Q: What is the target, and where does the binder sit on it?

A: It is a DUF3969 family protein from Gammaproteobacteria. The site spans loops, strands and a little helix, and mixes acidic side chains with aromatic and other hydrophobic ones.

Q: The target sequence is: MKHISVPISKAAMARLDLDACIAGDLIEFYLSEEAYKVLWKTGVIEQINKALNIMIDDFEDEKLLSNERLLHAQQIIESKLVSTNCEILQKLLTLVNSALKHNTGIFFYF

The starting design, a helical minibinder of 73 residues, is: SPKRHYSVAELEAIARRLFAEAKEEVRARGLEPREIMRRAKARLRARYLPGLSEEEYRTTKRAVMERVMRLLQ

In silico complex, binder last:
């Protein structure tokens, strides 16, 4: 199933890169088919892709690693939340905030 | 290289092989079943879809991976 992962530490992120995560390494959000469709309908993913010149898309793996990129994604999600009170966007914002807190990244496995 | 076109039958055959290989990897490595899709994606390009342009690959990958997802369900 499509999901988004946030490593809780730099060590967890290094393990993710090696496909060697242990229990507790990742905060994960698994998207139902319905939630995935809602996420795309908000336009937030397309706006992030355009702003950061990346490709979060069906069956693509993508990531945001730098503080600068994570803050930019945060601003975009917050802007969308003003106009669209959406549980899925709030969850996405929580994940971006977790990545900022842990000084790691957010990983999209779509 | 000339443009490649994959028939429905070819896409289905690729998807079945890809699913079987990914499922076996997940089982052999003790990974969670949800990893099947990620393992299938990692194998697809080099093993089954060589020589496509980036746009052709993305379009063909979508068609194959949709079929893999149906097999998972």

What kind of evidence do we have?

A: All structures and binding effects here are computed predictions, not measurements. Each trial is compared with the reference, meaning the best design up to that point.

Q: The first substitution in the binder is M69→E. What does that methionine touch, and what happens?

A: M69, in helix 3, rests against target F59. The change is predicted to be neutral, so the reference stays. Glutamate still lies against the ring, although the salt bridges from binder R34 to target E28 and from binder R38 to target D19 disappear.

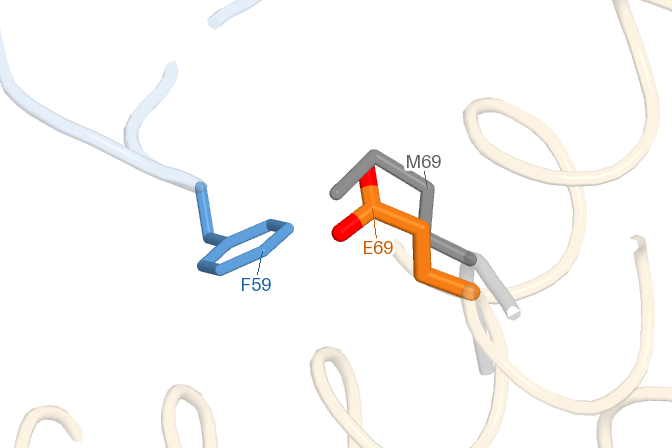
M69→E beside target F59, with the old side chain gray, the new one orange and target residues blue. Only one of the repeated predictions is pictured each time, with dashes for its possible hydrogen bonds; the text counts only contacts that most of the models share.

Q: What about M69→L, putting leucine next to the same ring?

A: It is predicted to be tolerated, without a gain. Leucine keeps the contact with target F59, while binder R38 loses its bridge to target D19. Methionine itself seems unnecessary here.

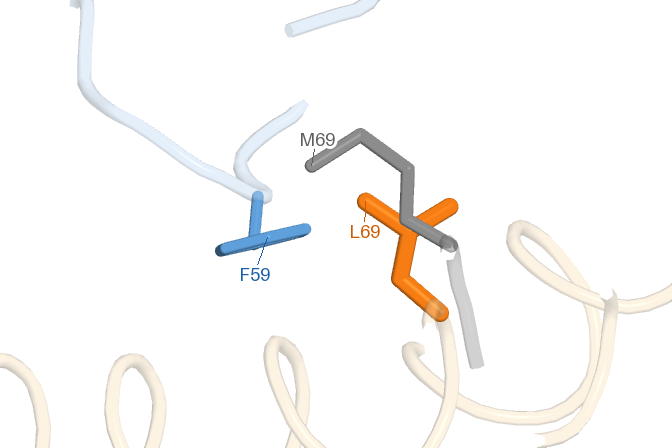
M69→L beside target F59.

Q: How does A28→N fare?

A: A28, in helix 1, has no lasting contact with the target. The variant comes out level in the prediction and is not kept. Its placement on the target is uncertain, so there is no structural lesson to draw.

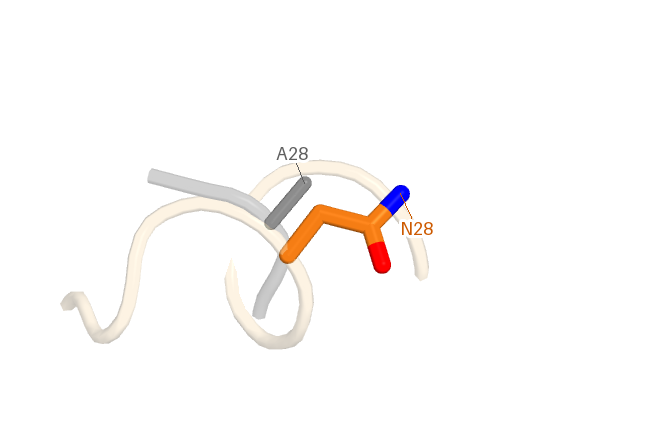
A28→N, with no target residue near enough to show.

Q: And R34→W, in helix 2?

A: R34 forms a salt bridge with target E28, and both hydrogen-bonds to and leans on target Y30. Tryptophan comes out behind in the prediction, with no reliable binding geometry. An indole could lie against a tyrosine, but probably cannot make up for the lost charge pairing.

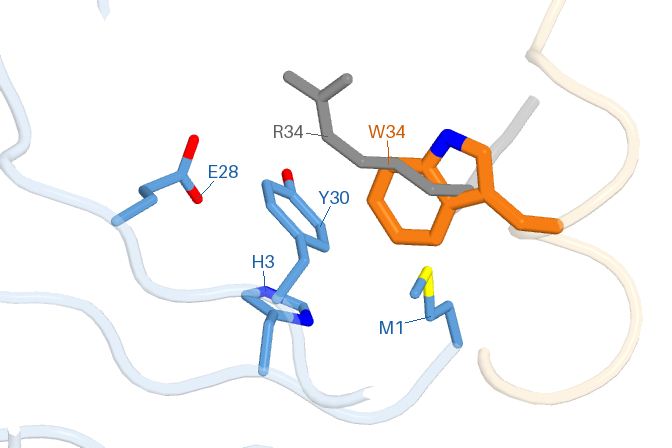
R34→W among target M1, H3, E28 and Y30.

Q: What does E66→L do?

A: E66, in helix 3, lies against target F59. The substitution is predicted to be neutral and is set aside. Leucine also touches the ring, but the binder shifts: its R34 loses the bridge to target E28, and its E35 moves away from the like charge of target D19. Those effects may offset each other.

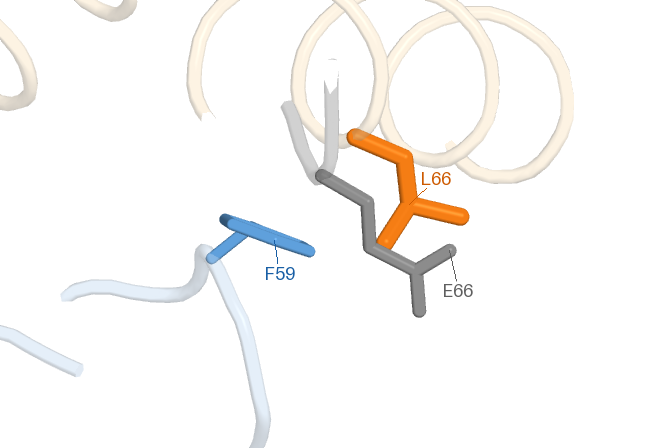
E66→L next to target F59.

Q: What happens with R39→S?

A: R39, in helix 2, makes a salt bridge with target D19. Serine is predicted to be deleterious, and the model cannot place this variant with confidence. A short, neutral side chain presumably gives up the attraction to that aspartate.

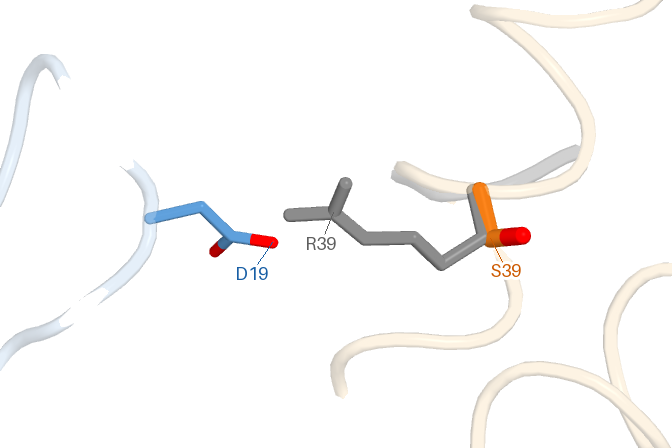
R39→S near target D19, with the variant overlaid on the reference pose.

Q: How about R29→K together with R58→W?

A: R29, in helix 1, pairs with target D19, and R58, in helix 3, rests on target M55. The pair comes out behind in the prediction, and its docking is unresolved. Lysine's shorter reach, tryptophan's bulk or the lost positive charge could be responsible; this trial cannot separate them.

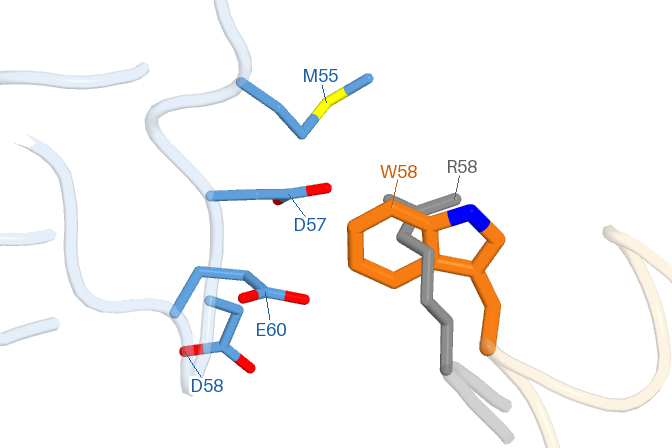
R58→W with target M55, D57, D58 and E60.

Q: And R38→E with K41→I?

A: Both sit in helix 2. R38 bridges to target D19 and lies against target Y109, while K41 bridges to target D61 and lies against target F59. The combination is predicted to be damaging, leaving no dependable pose. Reversing one positive charge and removing another probably suits this acidic surface poorly, though neither substitution can be blamed alone.

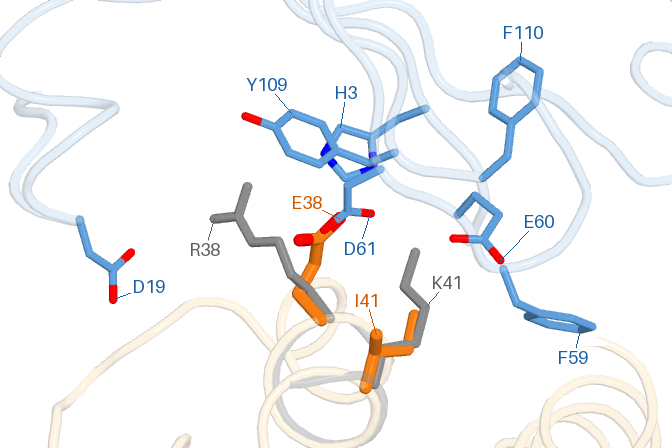
R38→E and K41→I overlaid on the reference pose, with target H3, D19, F59, E60, D61, Y109 and F110.

Q: What does the prediction make of R29→S?

A: This replaces the helix 1 arginine that bridges to target D19, and it comes out behind. The new contacts are uncertain, but serine lacks both the length and the charge for that bridge, which is the likely cost. The starting design remains the reference.

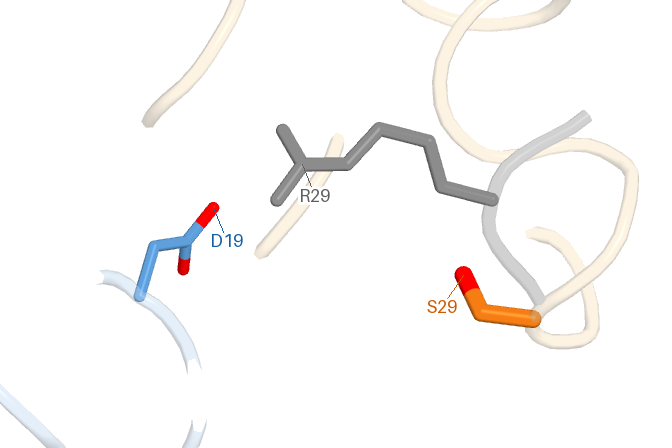
R29→S near target D19, superimposed on the reference pose.

Q: What about E35→A?

A: E35, in helix 2, holds its negative charge close to target D19. Alanine is predicted to be beneficial, and this variant becomes the reference. A35 makes no steady contact itself, so relief of repulsion is the likely reason. Elsewhere, binder L31 settles against target D19, binder R45 bridges to target E60, and binder K61 leans on that same glutamate. In exchange, binder R34 stops packing against target Y30, and K61 loses its hydrogen bond to the backbone of target F59.

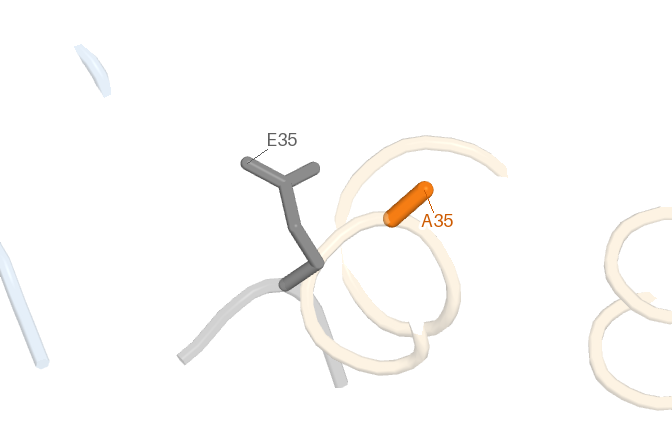
E35→A, with no target residue close enough to draw.

Q: How does K41→Y compare?

A: K41 lies along target F59 and pairs with target D61. Tyrosine is predicted to be severely damaging, and no trustworthy pose emerges. Lysine offers a hydrocarbon stem for the ring and a charged tip for the aspartate, a combination tyrosine probably cannot imitate.

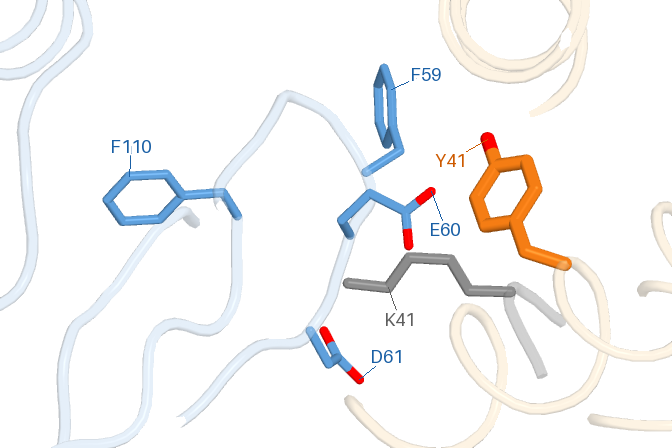
K41→Y overlaid on the reference pose, with target F59, E60, D61 and F110.

Q: And K41→F, facing the same target residues?

A: It comes out far behind in the prediction, also without a settled placement. Since the ring fares badly with or without a hydroxyl, the lost charge or the added bulk is the more plausible cause.

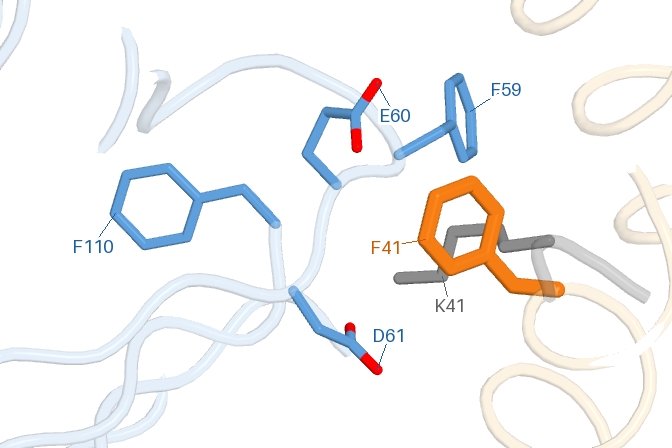
K41→F with target F59, E60, D61 and F110.

Q: What happens with A63→G?

A: A63, in helix 3, has no persistent target contact. Glycine comes out far ahead in the prediction and joins E35→A in the reference. It makes no steady contact either, but binder Y57 now packs against target E60, while binder M37 leaves target F59. These changes do not explain so large a gain. Glycine usually destabilizes a helix, and the idea that it lets this one settle differently is only a guess.

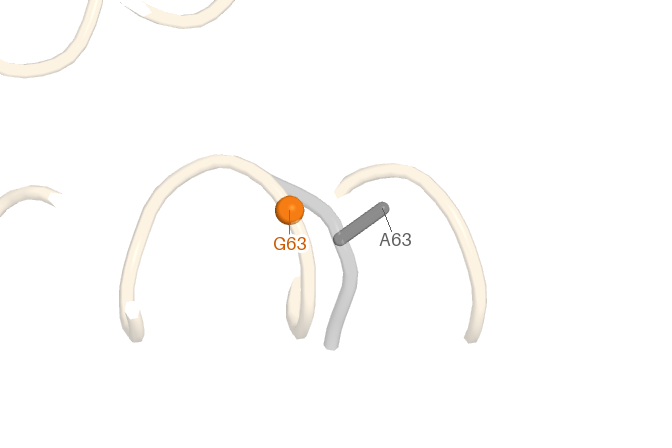
A63→G, with no target residue within drawing range.

Q: What is the effect of R45→A?

A: R45, in helix 2, forms a salt bridge with target E60. The substitution is predicted to be deleterious. Alanine has no lasting target contact, and binder K61 loses a bridge to target D57, although binder M37 returns to target F59. Reduced charge pairing with this acidic loop probably accounts for the result.

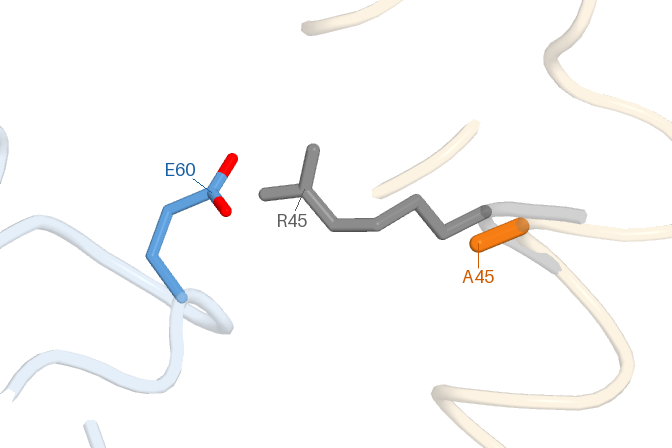
R45→A beside target E60.

Q: How do L31→K and Y57→F fare together?

A: L31, in a binder loop, rests on target D19. Y57, in helix 3, lies against target E60 and hydrogen-bonds to it. Together the substitutions are predicted to be strongly deleterious, and the binding geometry is unclear. Phenylalanine lacks the hydroxyl for that bond, and lysine may fit less well than leucine despite its charge, but their shares are unknown.

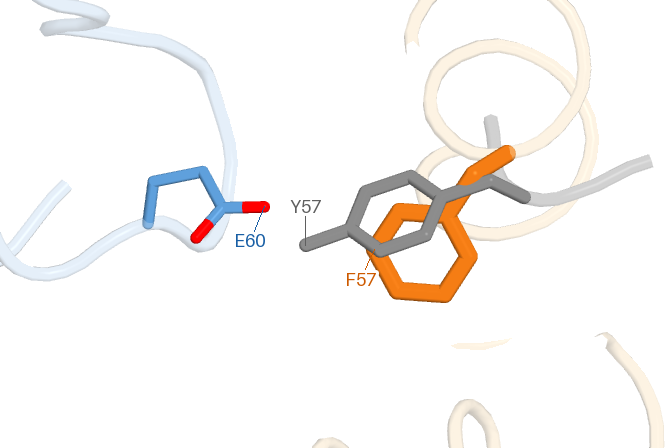
Y57→F beside target E60.

Q: And K61→R?

A: K61, in helix 3, bridges to target D57 and E60, hydrogen-bonds to the backbone of target D58, and lies against target F59 and E60. Arginine comes out behind in the prediction. It keeps all those contacts, and binder M37 regains target F59, yet target E60 loses its bridge from binder R45 and its packing with binder Y57. The broader tip of arginine may disturb these neighbors.

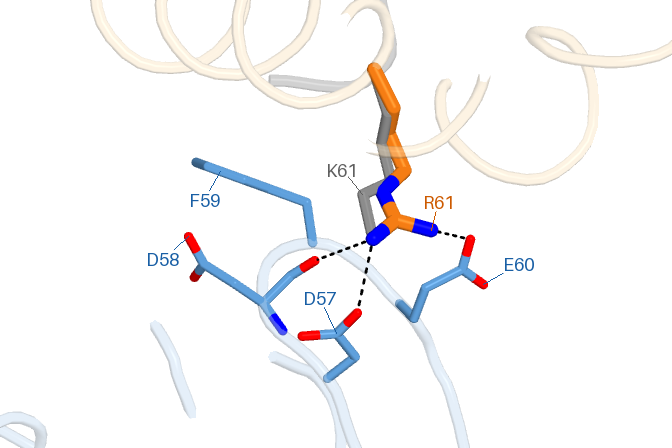
K61→R with target D57, D58, F59 and E60.

Q: What about R38→K?

A: R38 pairs with target D19 and leans on target Y109. Lysine is predicted to be tolerated, leaving the reference unchanged. It touches and bridges to target D19 but no longer meets the tyrosine, and binder R29 loses a hydrogen bond to the backbone of target L18. Positive charge seems to matter more here than exact shape.

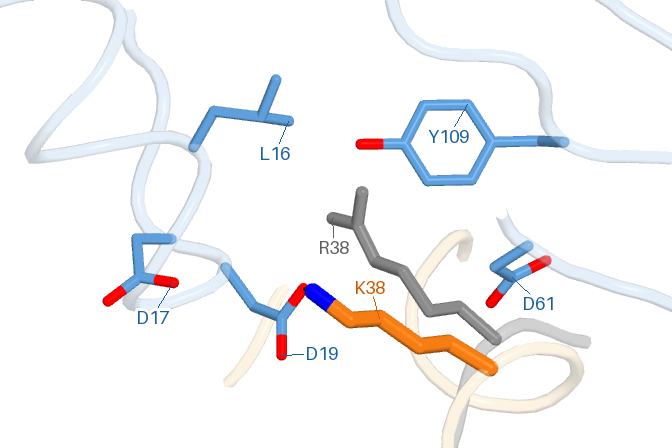
R38→K among target L16, D17, D19, D61 and Y109.

Q: What comes of combining L44→F with M69→E?

A: L44, in helix 2, has no steady target contact, and M69 rests against target F59. The pair is predicted to be highly advantageous, and both enter the reference. F44 also has no steady contact, and E69 only grazes target F59, so the contacts leave the gain unexplained. Phenylalanine might improve packing within the binder. However, M69→E was neutral alone only in an earlier background, so neither substitution can take sole credit.

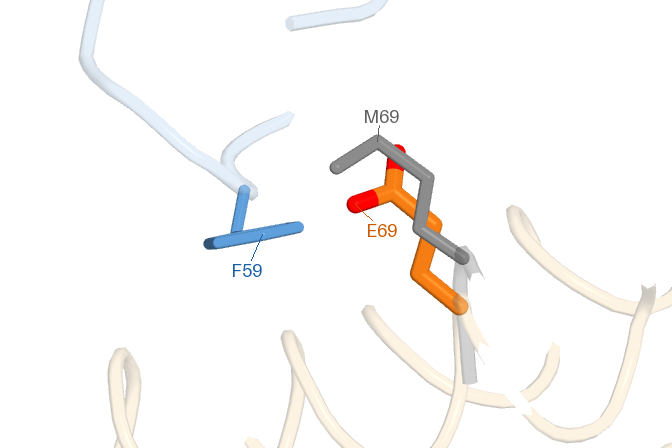
M69→E next to target F59.

Q: And R39→N with K61→I?

A: R39 now just brushes target D19, while K61 retains its salt bridges, backbone hydrogen bond and packing along the target loop from D57 to E60. This variant comes out far behind in the prediction and cannot be placed reliably. Isoleucine cannot supply lysine's polar contacts, a likely cost, but the earlier result for R39→S suggests that losing the arginine may contribute too.

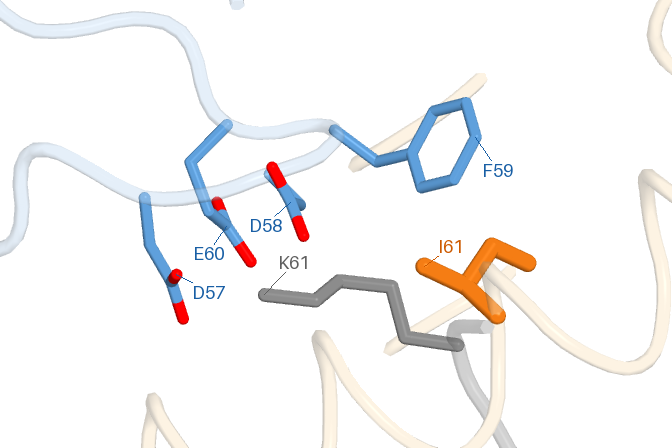
K61→I overlaid on the reference pose, with target D57, D58, F59 and E60.

Q: Which design is best overall?

A: The one carrying E35→A, L44→F, A63→G and M69→E. It comes out far ahead of the start in the prediction, with a confidently modelled interface. Its sequence is: SPKRHYSVAELEAIARRLFAEAKEEVRARGLEPRAIMRRAKARFRARYLPGLSEEEYRTTKRGVMERVERLLQ

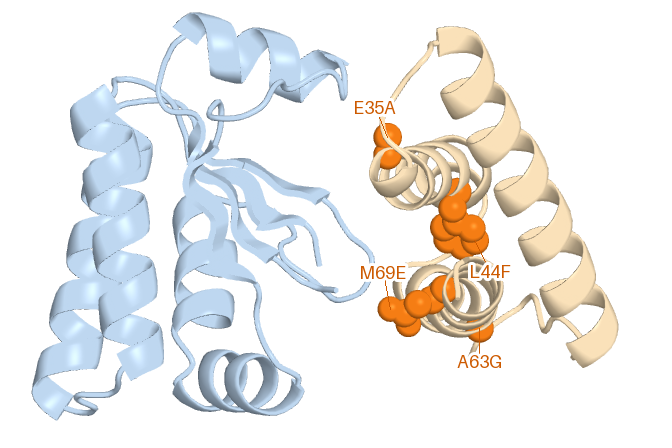
The final complex, with the target pale blue, the binder pale orange and side chains that differ from the start as orange spheres.

Q: So what does this target want from a binder?

A: The predictions favor long, positively charged side chains that pair with its acids while lying along its aromatic rings. On one side, binder R34 meets target E28 and Y30, and binder R38 meets target D19, H3 and Y109, with lysine an acceptable alternative at position 38. Around target D19, they favor keeping binder R29 and R39, and a small, neutral residue at position 35.

At the target stretch from M55 to D61, they favor lysine at binder positions 41 and 61 and arginine at 45. Binder Y57 and L31 also contribute contacts, though they were only changed together. Binder M65 and E66 cover target F59, and positions 66 and 69 accept either glutamate or leucine. G63 and the F44 and E69 pair are favored for reasons the contacts do not reveal.

The predictions argue against an acid at binder position 35, aromatic rings at 34 or 41, short replacements for the arginines at 29, 39 and 45, and treating lysine and arginine as interchangeable at 61.